The starting design is a nanobody set against a largely helical surface of a DUF6673 domain-containing protein from Ethanoligenens harbinense. The structures and binding effects described here all come from prediction, not experiment.

Target sequence: MEINGVTLDLDLDDMDKAEQVQKVIEGMQSKIEQVKETDDYVTGGRKVCRIVNDCFNQIFGTGTSEKIFEGMKLTPHIDAFVALGDAIKEQKEQQNAHMQSVCHKYSPNRTERRARKK

Starting nanobody: QVQLVESGGGSVQAGGSLRLSCAASGSTFLVVGVGWFRQAPGKEREGVAALRLSGGRTYYADSVKGRFTVSLDNAKNTVYLQMNSLKPEDTALYYCAALDLTGWLSLSEEEYAYWGQGTQVTVSA

Predicted complex (target, then binder):
């Protein structure tokens, strides 16, 4: 995948990468819950930027956030994290569709058998 | 915290149109998406449409595809649901809901952290 001209290798068919990504995302959830307690917009926005920086650095390697982002601009950080989430979801959907195709090839459902017998 | 306020509900005859608005205030730096949900009397609440604030990705329930459109006005920090070709089956209490970074954009209400009070839409035959 590519963010702000930077190529990032995300391959969730690799179970080591998938495990790493899962652990990073799980660790983010508690951090985001703590940010919800922040009333000040600038303080809250800065915390979100730090969380996103840490996420990209843990997934793609130290120094990644410095290549992608200029400073603490909130919108670019949100956009990049949303793009990462989209890429994760898309790969999981492709894997699920592949597994459904394999299952249908070897174990057709009752509805398909009934339609063919018509 | 994030506060959501729906408006634009009302009564209309079948075939008519309404536009719902969802205005967000408070800690809006957390919000990455907005979903519209509805609940008819005696039924479970269901997802209708969802919009990501960045990139404009949208999802629609099959029952409303081609009739409903979700959109964003960045200047007003407001999300709209344009409902065209309304049917009596669209009668429900309509809610907007906000998604933060901990959830996935979807039509599943479990992903949404913040909820409005709802606005009534009534479509008469």
């Amino acid at each position: 995948m590519e963010i702000n001209g930077v190529t990032l290798d995300l391959d969730l068919d690799d179970m080591d990468k998938a495990e790493q990504v899962q652990k990073v995302i799980e660790g983010m959830q508690s951090k985001i819950e703590q940010v919800k307690e922040t009333d000040d917009y600038v303080t809250g926005g800065r915390k979100v930027c730090r969380i996103v920086n840490d996420c990209f650095n843990q997934i793609f390697g130290t120094g990644t956030s410095e290549k992608i982002f200029e400073g603490m601009k909130l919108t670019p950080h949100i956009d990049a994290f949303v793009a990462l989430g989209d890429a994760i979801k898309e790969q999981k959907e492709q894997q699920n569709a592949h597994m459904q195709s394999v299952c249908h090839k070897y174990s057709p459902n009752r509805t398909e058998r009934r339609a063919r017998k018509k | 915290q994030v506060q959501l306020v729906e408006s634009g509900g009302g009564s209309v005859q079948a075939g008519g149109s309404l536009r719902l608005s969802c205005a967000a205030s408070g800690s809006t730096f957390l919000v990455v998406g907005v979903g519209w949900f509805r609940q008819a009397p005696g039924k479970e609440r269901e997802g209708v449409a969802a919009l990501r604030l960045s990139g404009g990705r949208t999802y629609y329930a099959d029952s409303v595809k081609g009739r409903f459109t979700v959109s964003l006005d960045n200047a007003k920090n407001t999300v709209y649901l344009q409902m065209n070709s309304l049917k009596p089956e669209d009668t429900a209490l309509y809610y907007c809901a906000a998604l933060d970074l901990t959830g996935w954009l979807s039509l599943s209400e479990e992903e949404y952290a913040y909820w409005g009070q709802g606005t009534q839409v009534t479509v008469s035959a």

Residues are numbered sequentially along each chain, not by an antibody numbering scheme.

All three of the nanobody's binding loops take part. In CDR1, Phe29 lies against the target's Val35, Tyr41, Gly44 and Val48, Leu30 meets Val35 and Lys36, and Val32 touches Ile78 and Val82. CDR2 faces acidic residues, with Arg52 forming a salt bridge to the target's Asp86 and Ser54 a hydrogen bond to Asp79. CDR3 sets Leu101 among the target's Ile32, Ile78 and Phe81, Trp104 over Gly85, and Asp100 in a salt bridge with Lys36.

Each step alters the parent sequence, meaning the best design so far, and is compared with it.

## Step 1: Position 30

Changing Leu30 to Asn in CDR1 is expected to reduce affinity. Leucine rests against the target's Val35 and Lys36, whereas the variant has no reliably modelled placement. Asparagine is similar in size but polar, so it probably makes a poor partner for valine and the carbon stem of lysine. Leucine stays.

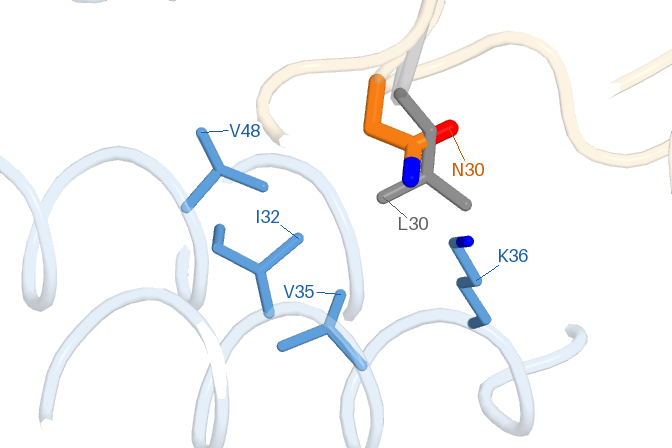
Leu30 to Asn near the target's Ile32, Val35, Lys36 and Val48, with the old side chain gray, the new one orange and target residues blue. Here and below, any dashes link polar atoms that lie close in one sampled model; only those that persist from model to model count as bonds in the text.

## Step 2: Positions 31 and 57

Val31 to Ile in CDR1, together with Arg57 to Ser in CDR2, leaves predicted affinity about level. Neither side chain at 31 makes lasting contact with the target. Arg57 only grazes the target's Asp86, so serine seems to give up little by losing touch. Neither substitution is kept.

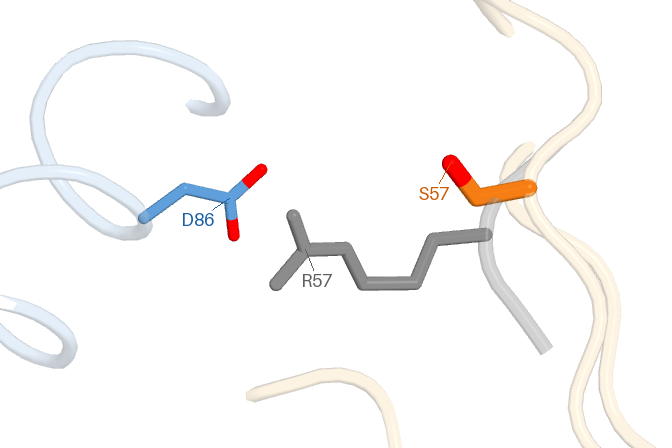
Arg57 to Ser, shown with the target's Asp86.

## Step 3: Positions 105 and 114

Leu105 to Asp and Tyr114 to Glu, both in CDR3, give a predicted loss. In the parent, the backbone of Leu105 hydrogen-bonds to the target's Lys89, and Tyr114 leans on Lys36. Acids might seem natural partners for those lysines, yet the variant's position on the target becomes uncertain. Exposed salt bridges may not repay the nonpolar surface removed, though either substitution could be responsible. Both are dropped.

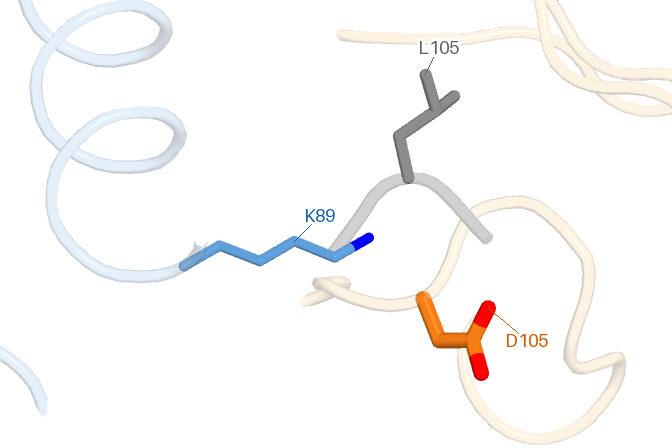
Leu105 to Asp beside the target's Lys89, with the variant laid onto the parent's pose.

## Step 4: Position 52

Replacing Arg52 with Tyr in CDR2 is expected to enhance affinity. The salt bridge to the target's Asp86 disappears, but contact with Val82 remains, and the binder's Leu30 now reaches the target's Ile32. A flat, fairly rigid ring may cover valine well enough to outweigh the missing charge pair. Tyr52 enters the parent sequence.

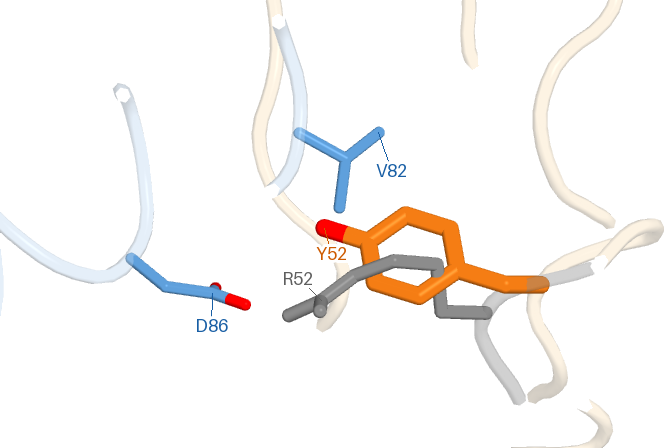
Arg52 to Tyr beside the target's Val82 and Asp86.

## Step 5: Positions 29 and 54

Phe29 to Arg in CDR1 and Ser54 to Thr in CDR2 together bring a predicted loss. The parent's Phe29 nestles among the target's Val35, Thr38, Tyr41, Gly44, Gly45 and Val48. Arginine keeps Tyr41 and Gly44 and reaches Leu74, but gives up the rest. The nanobody shifts, breaking hydrogen bonds from its Gln1 and Ser27 to the target's backbone at Lys36 and Thr38.

Threonine preserves the hydrogen bond to the target's Asp79, making arginine the likelier cause, although the pair cannot prove it. The parent is unchanged.

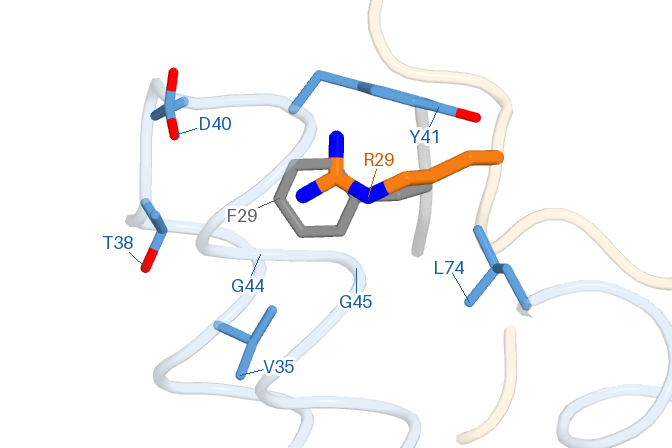
Phe29 to Arg among the target's Val35, Thr38, Tyr41, Gly44, Gly45 and Leu74.

## Step 6: Positions 30 and 102

With Leu30 to Lys in CDR1 and Thr102 to Lys in CDR3, the predicted loss is large. Both original residues touch the target's Ile32, with Leu30 also meeting Val35 and Lys36, and Thr102 meeting Gln29. No convincing arrangement emerges for the variant. Positive charges are plausibly unwelcome so near a hydrophobic patch and the target's own Lys36, and neither lysine is retained.

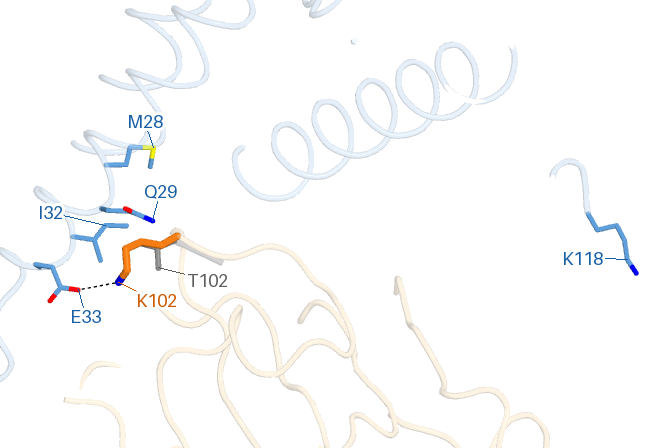
Thr102 to Lys near the target's Met28, Gln29, Ile32 and Glu33.

## Step 7: Positions 29 and 34

Pairing Phe29 to Arg with Val34 to Met, both in CDR1, is expected to reduce affinity. Position 34 has no regular contact with the target in either form. Arginine this time hydrogen-bonds to the backbone of the target's Val35 and Thr38, but retains only Tyr41 as a packing partner.

The nanobody again shifts and loses the Gln1 and Ser27 hydrogen bonds. New contacts with the target's Val82, Asp86 and Lys89 apparently fail to compensate. Arg29 is common to this step and step 5, which strengthens the suspicion against it. The variant is set aside.

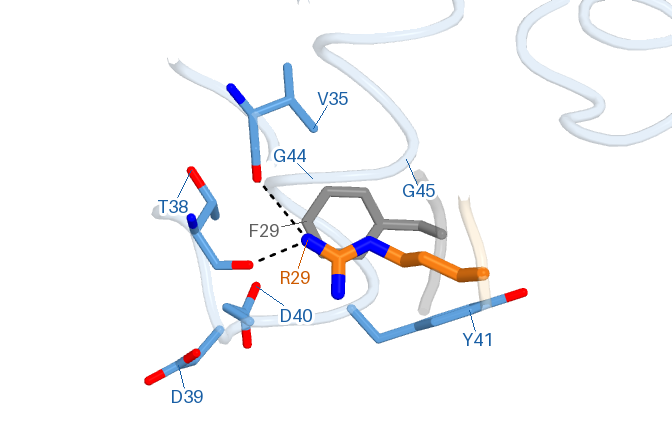
Phe29 to Arg with the target's Val35, Thr38, Tyr41, Gly44 and Gly45.

## Step 8: Positions 30 and 101

Leu30 to Tyr in CDR1 plus Leu101 to Ile in CDR3 yields a predicted loss. Tyrosine touches the target's Lys36 but no longer Ile32 or Val35, while isoleucine holds Ile32 and Phe81 but loses Met28. The binder moves, bringing its Asp100 close to the target's like-charged Glu33. A bulky ring and an earlier branch point may each fit less snugly than leucine, so being hydrophobic is probably not enough. Both leucines remain.

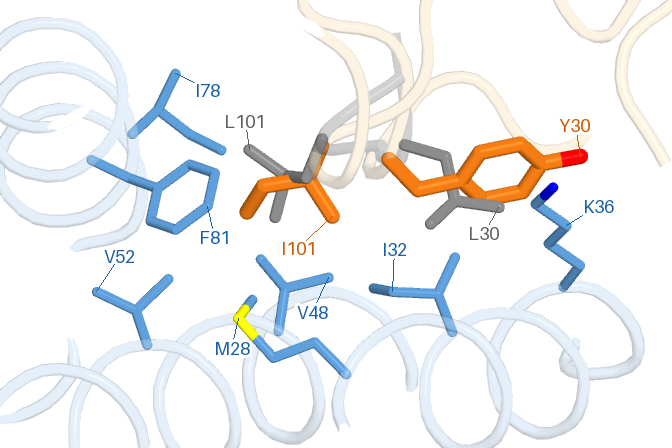
Leu30 to Tyr and Leu101 to Ile, with the target's Met28, Ile32, Lys36, Val48, Ile78 and Phe81.

## Step 9: Positions 29 and 101

Combining Phe29 to Tyr with Leu101 to Ile is expected to reduce affinity. Tyrosine keeps most of phenylalanine's neighbors and adds hydrogen bonds to the backbone of the target's Val35 and Thr38. However, Ile101 again misses the target's Met28, and the binder's Leu30 slips off Val35. The lost packing may outweigh the new bonds, but the two substitutions cannot be judged separately. Neither goes forward.

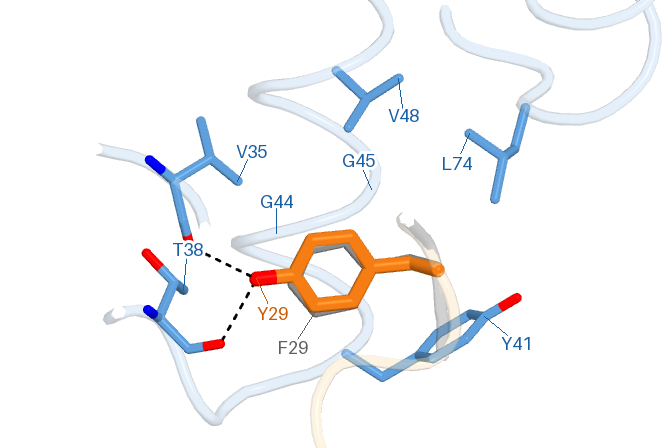
Phe29 to Tyr among the target's Val35, Thr38, Tyr41, Gly44, Gly45 and Val48.

## Step 10: Position 100

Asp100 to Ser in CDR3 produces a predicted loss. In this parent, aspartate only brushes the target's Ile32 and Lys36, and serine makes no persistent contact. The binder's Thr102 also lets go of Ile32. Such light contacts hardly explain the result, though aspartate may help shape the loop or attract Lys36 from a distance. Asp100 is retained.

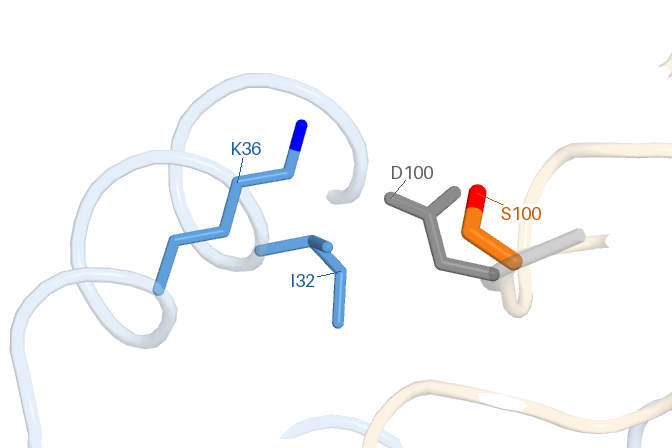
Asp100 to Ser near the target's Ile32 and Lys36.

## Step 11: Position 29

Substituting Phe29 to Leu is expected to reduce affinity. Leucine touches the target's Tyr41, Gly44, Gly45 and Leu74 but leaves Val35, Thr38 and Val48, and the shifted nanobody loses its Gln1 and Ser27 hydrogen bonds. Glycines leave a helix surface open, and a broad, flat ring probably covers that space better than a smaller branched chain. Phenylalanine keeps its place.

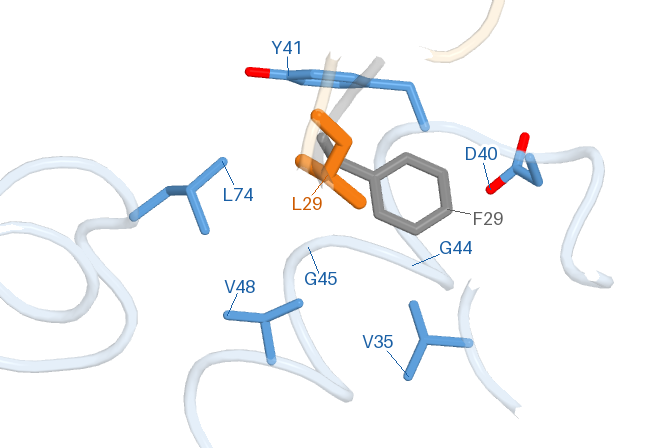
Phe29 to Leu among the target's Val35, Tyr41, Gly44, Gly45, Val48 and Leu74.

## Step 12: Position 54

Changing Ser54 to Asp in CDR2 brings a large predicted loss. Serine hydrogen-bonds to the target's Asp79, but with aspartate the model finds no dependable way to seat the nanobody. The likely reason is that a hydrogen-bond donor has become a negative charge facing another negative charge. The substitution is discarded.

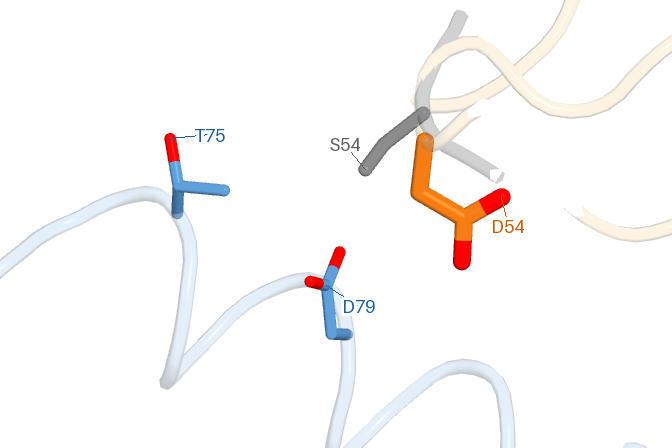
Ser54 to Asp beside the target's Thr75 and Asp79.

## Step 13: Positions 54 and 57

Ser54 to Arg and Arg57 to Lys, both in CDR2, give a predicted gain. Arg54 forms a salt bridge with the target's Asp79 and also lies against Thr75. Lys57 preserves the salt bridge that Arg57 makes to Asp86 in this parent. The binder's Tyr52 gains a hydrogen bond to Asp86, and its Val32 meets Val82, although the Gln1 and Ser27 hydrogen bonds are lost.

Set beside step 12, this suggests that charge complementarity at Asp79 matters, though Arg54 is not tested alone. Both substitutions join the parent sequence.

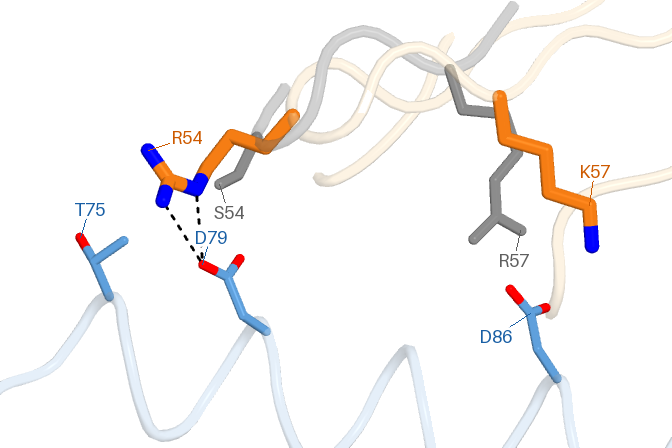
Ser54 to Arg and Arg57 to Lys with the target's Thr75, Asp79 and Asp86.

## Step 14: Positions 52 and 104

Tyr52 to Arg in CDR2 with Trp104 to Phe in CDR3 makes little difference to expected affinity. Arginine keeps contact with the target's Val82 and trades the hydrogen bond to Asp86 for a salt bridge. Phenylalanine covers Phe81 and Gly85 as tryptophan does, and also reaches Ile25. Both swaps may be tolerated, or their effects may cancel. The parent sequence stands.

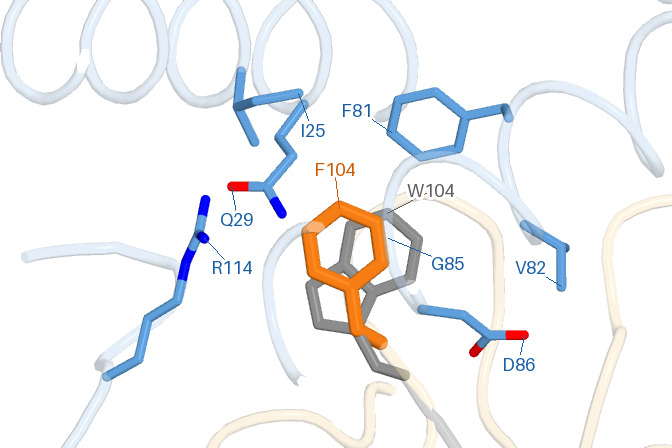
Trp104 to Phe near the target's Ile25, Phe81, Val82 and Gly85.

## Step 15: Positions 30 and 52

Leu30 to Met together with Tyr52 to Arg is expected to enhance affinity. In this parent, Leu30 only skims the target's Val35, Lys36 and Val48. Methionine settles against them and Ile32 as well, probably because its longer, unbranched chain can bend to fit. Arg52 again touches Val82 and pairs with Asp86.

Since Arg52 also appears in step 14 without a predicted gain, methionine is the more plausible contributor, but it is not isolated. Both substitutions are kept.

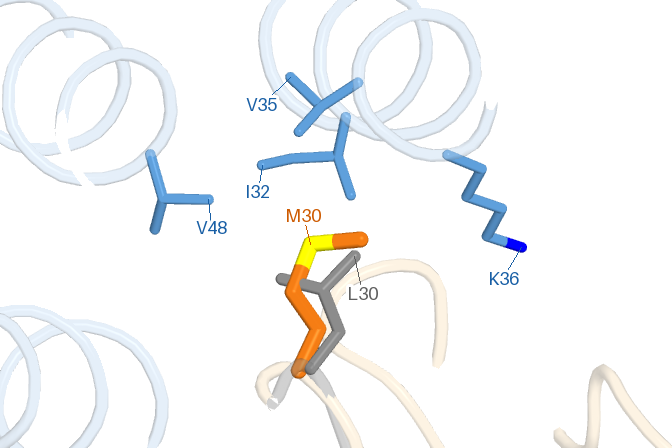
Leu30 to Met among the target's Ile32, Val35, Lys36 and Val48.

## What the target wants

The best design overall comes from step 15. It differs from the start by Leu30 to Met, Ser54 to Arg and Arg57 to Lys, with position 52 back at arginine. Its predicted gain over the start is large, and confidence in the modelled interface is moderate.

Final nanobody: QVQLVESGGGSVQAGGSLRLSCAASGSTFMVVGVGWFRQAPGKEREGVAALRLRGGKTYYADSVKGRFTVSLDNAKNTVYLQMNSLKPEDTALYYCAALDLTGWLSLSEEEYAYWGQGTQVTVSA

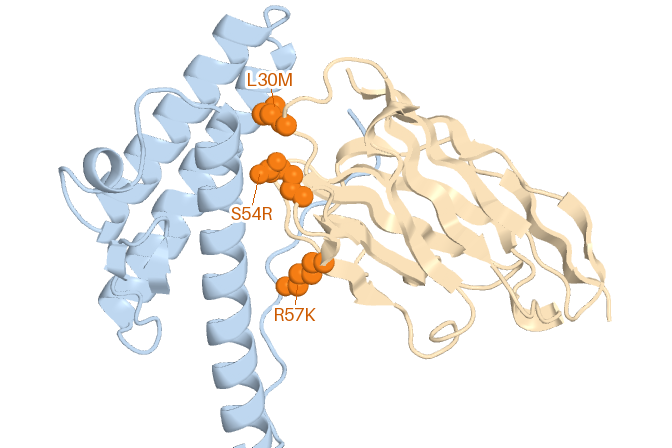
The final complex, with the target pale blue, the nanobody pale orange and side chains that differ from the start as orange spheres.

The predictions favor a binder with well-fitted nonpolar side chains at the core. That means phenylalanine at 29 against the target's Tyr41 and Gly44, flexible methionine at 30 across Ile32, Val35 and Val48, and leucine at 101 against Ile32, Ile78 and Phe81. An aromatic ring at 104 covers the target's Phe81 and Gly85.

Around that core, they favor arginine at 54 opposite the target's Asp79, and aspartate at 100, which pairs with Lys36 in the final model. Position 52 can meet the target's Val82 and Asp86 with either arginine or tyrosine, and the preference seems to depend on the surrounding sequence. Position 57 appears less important.

The clearest things to avoid, judging by single substitutions, are an acid at 54, asparagine at 30, leucine at 29 and serine at 100. Paired substitutions also argue, less directly, against arginine or tyrosine at 29, lysine or tyrosine at 30, isoleucine at 101, lysine at 102, and acids at 105 and 114.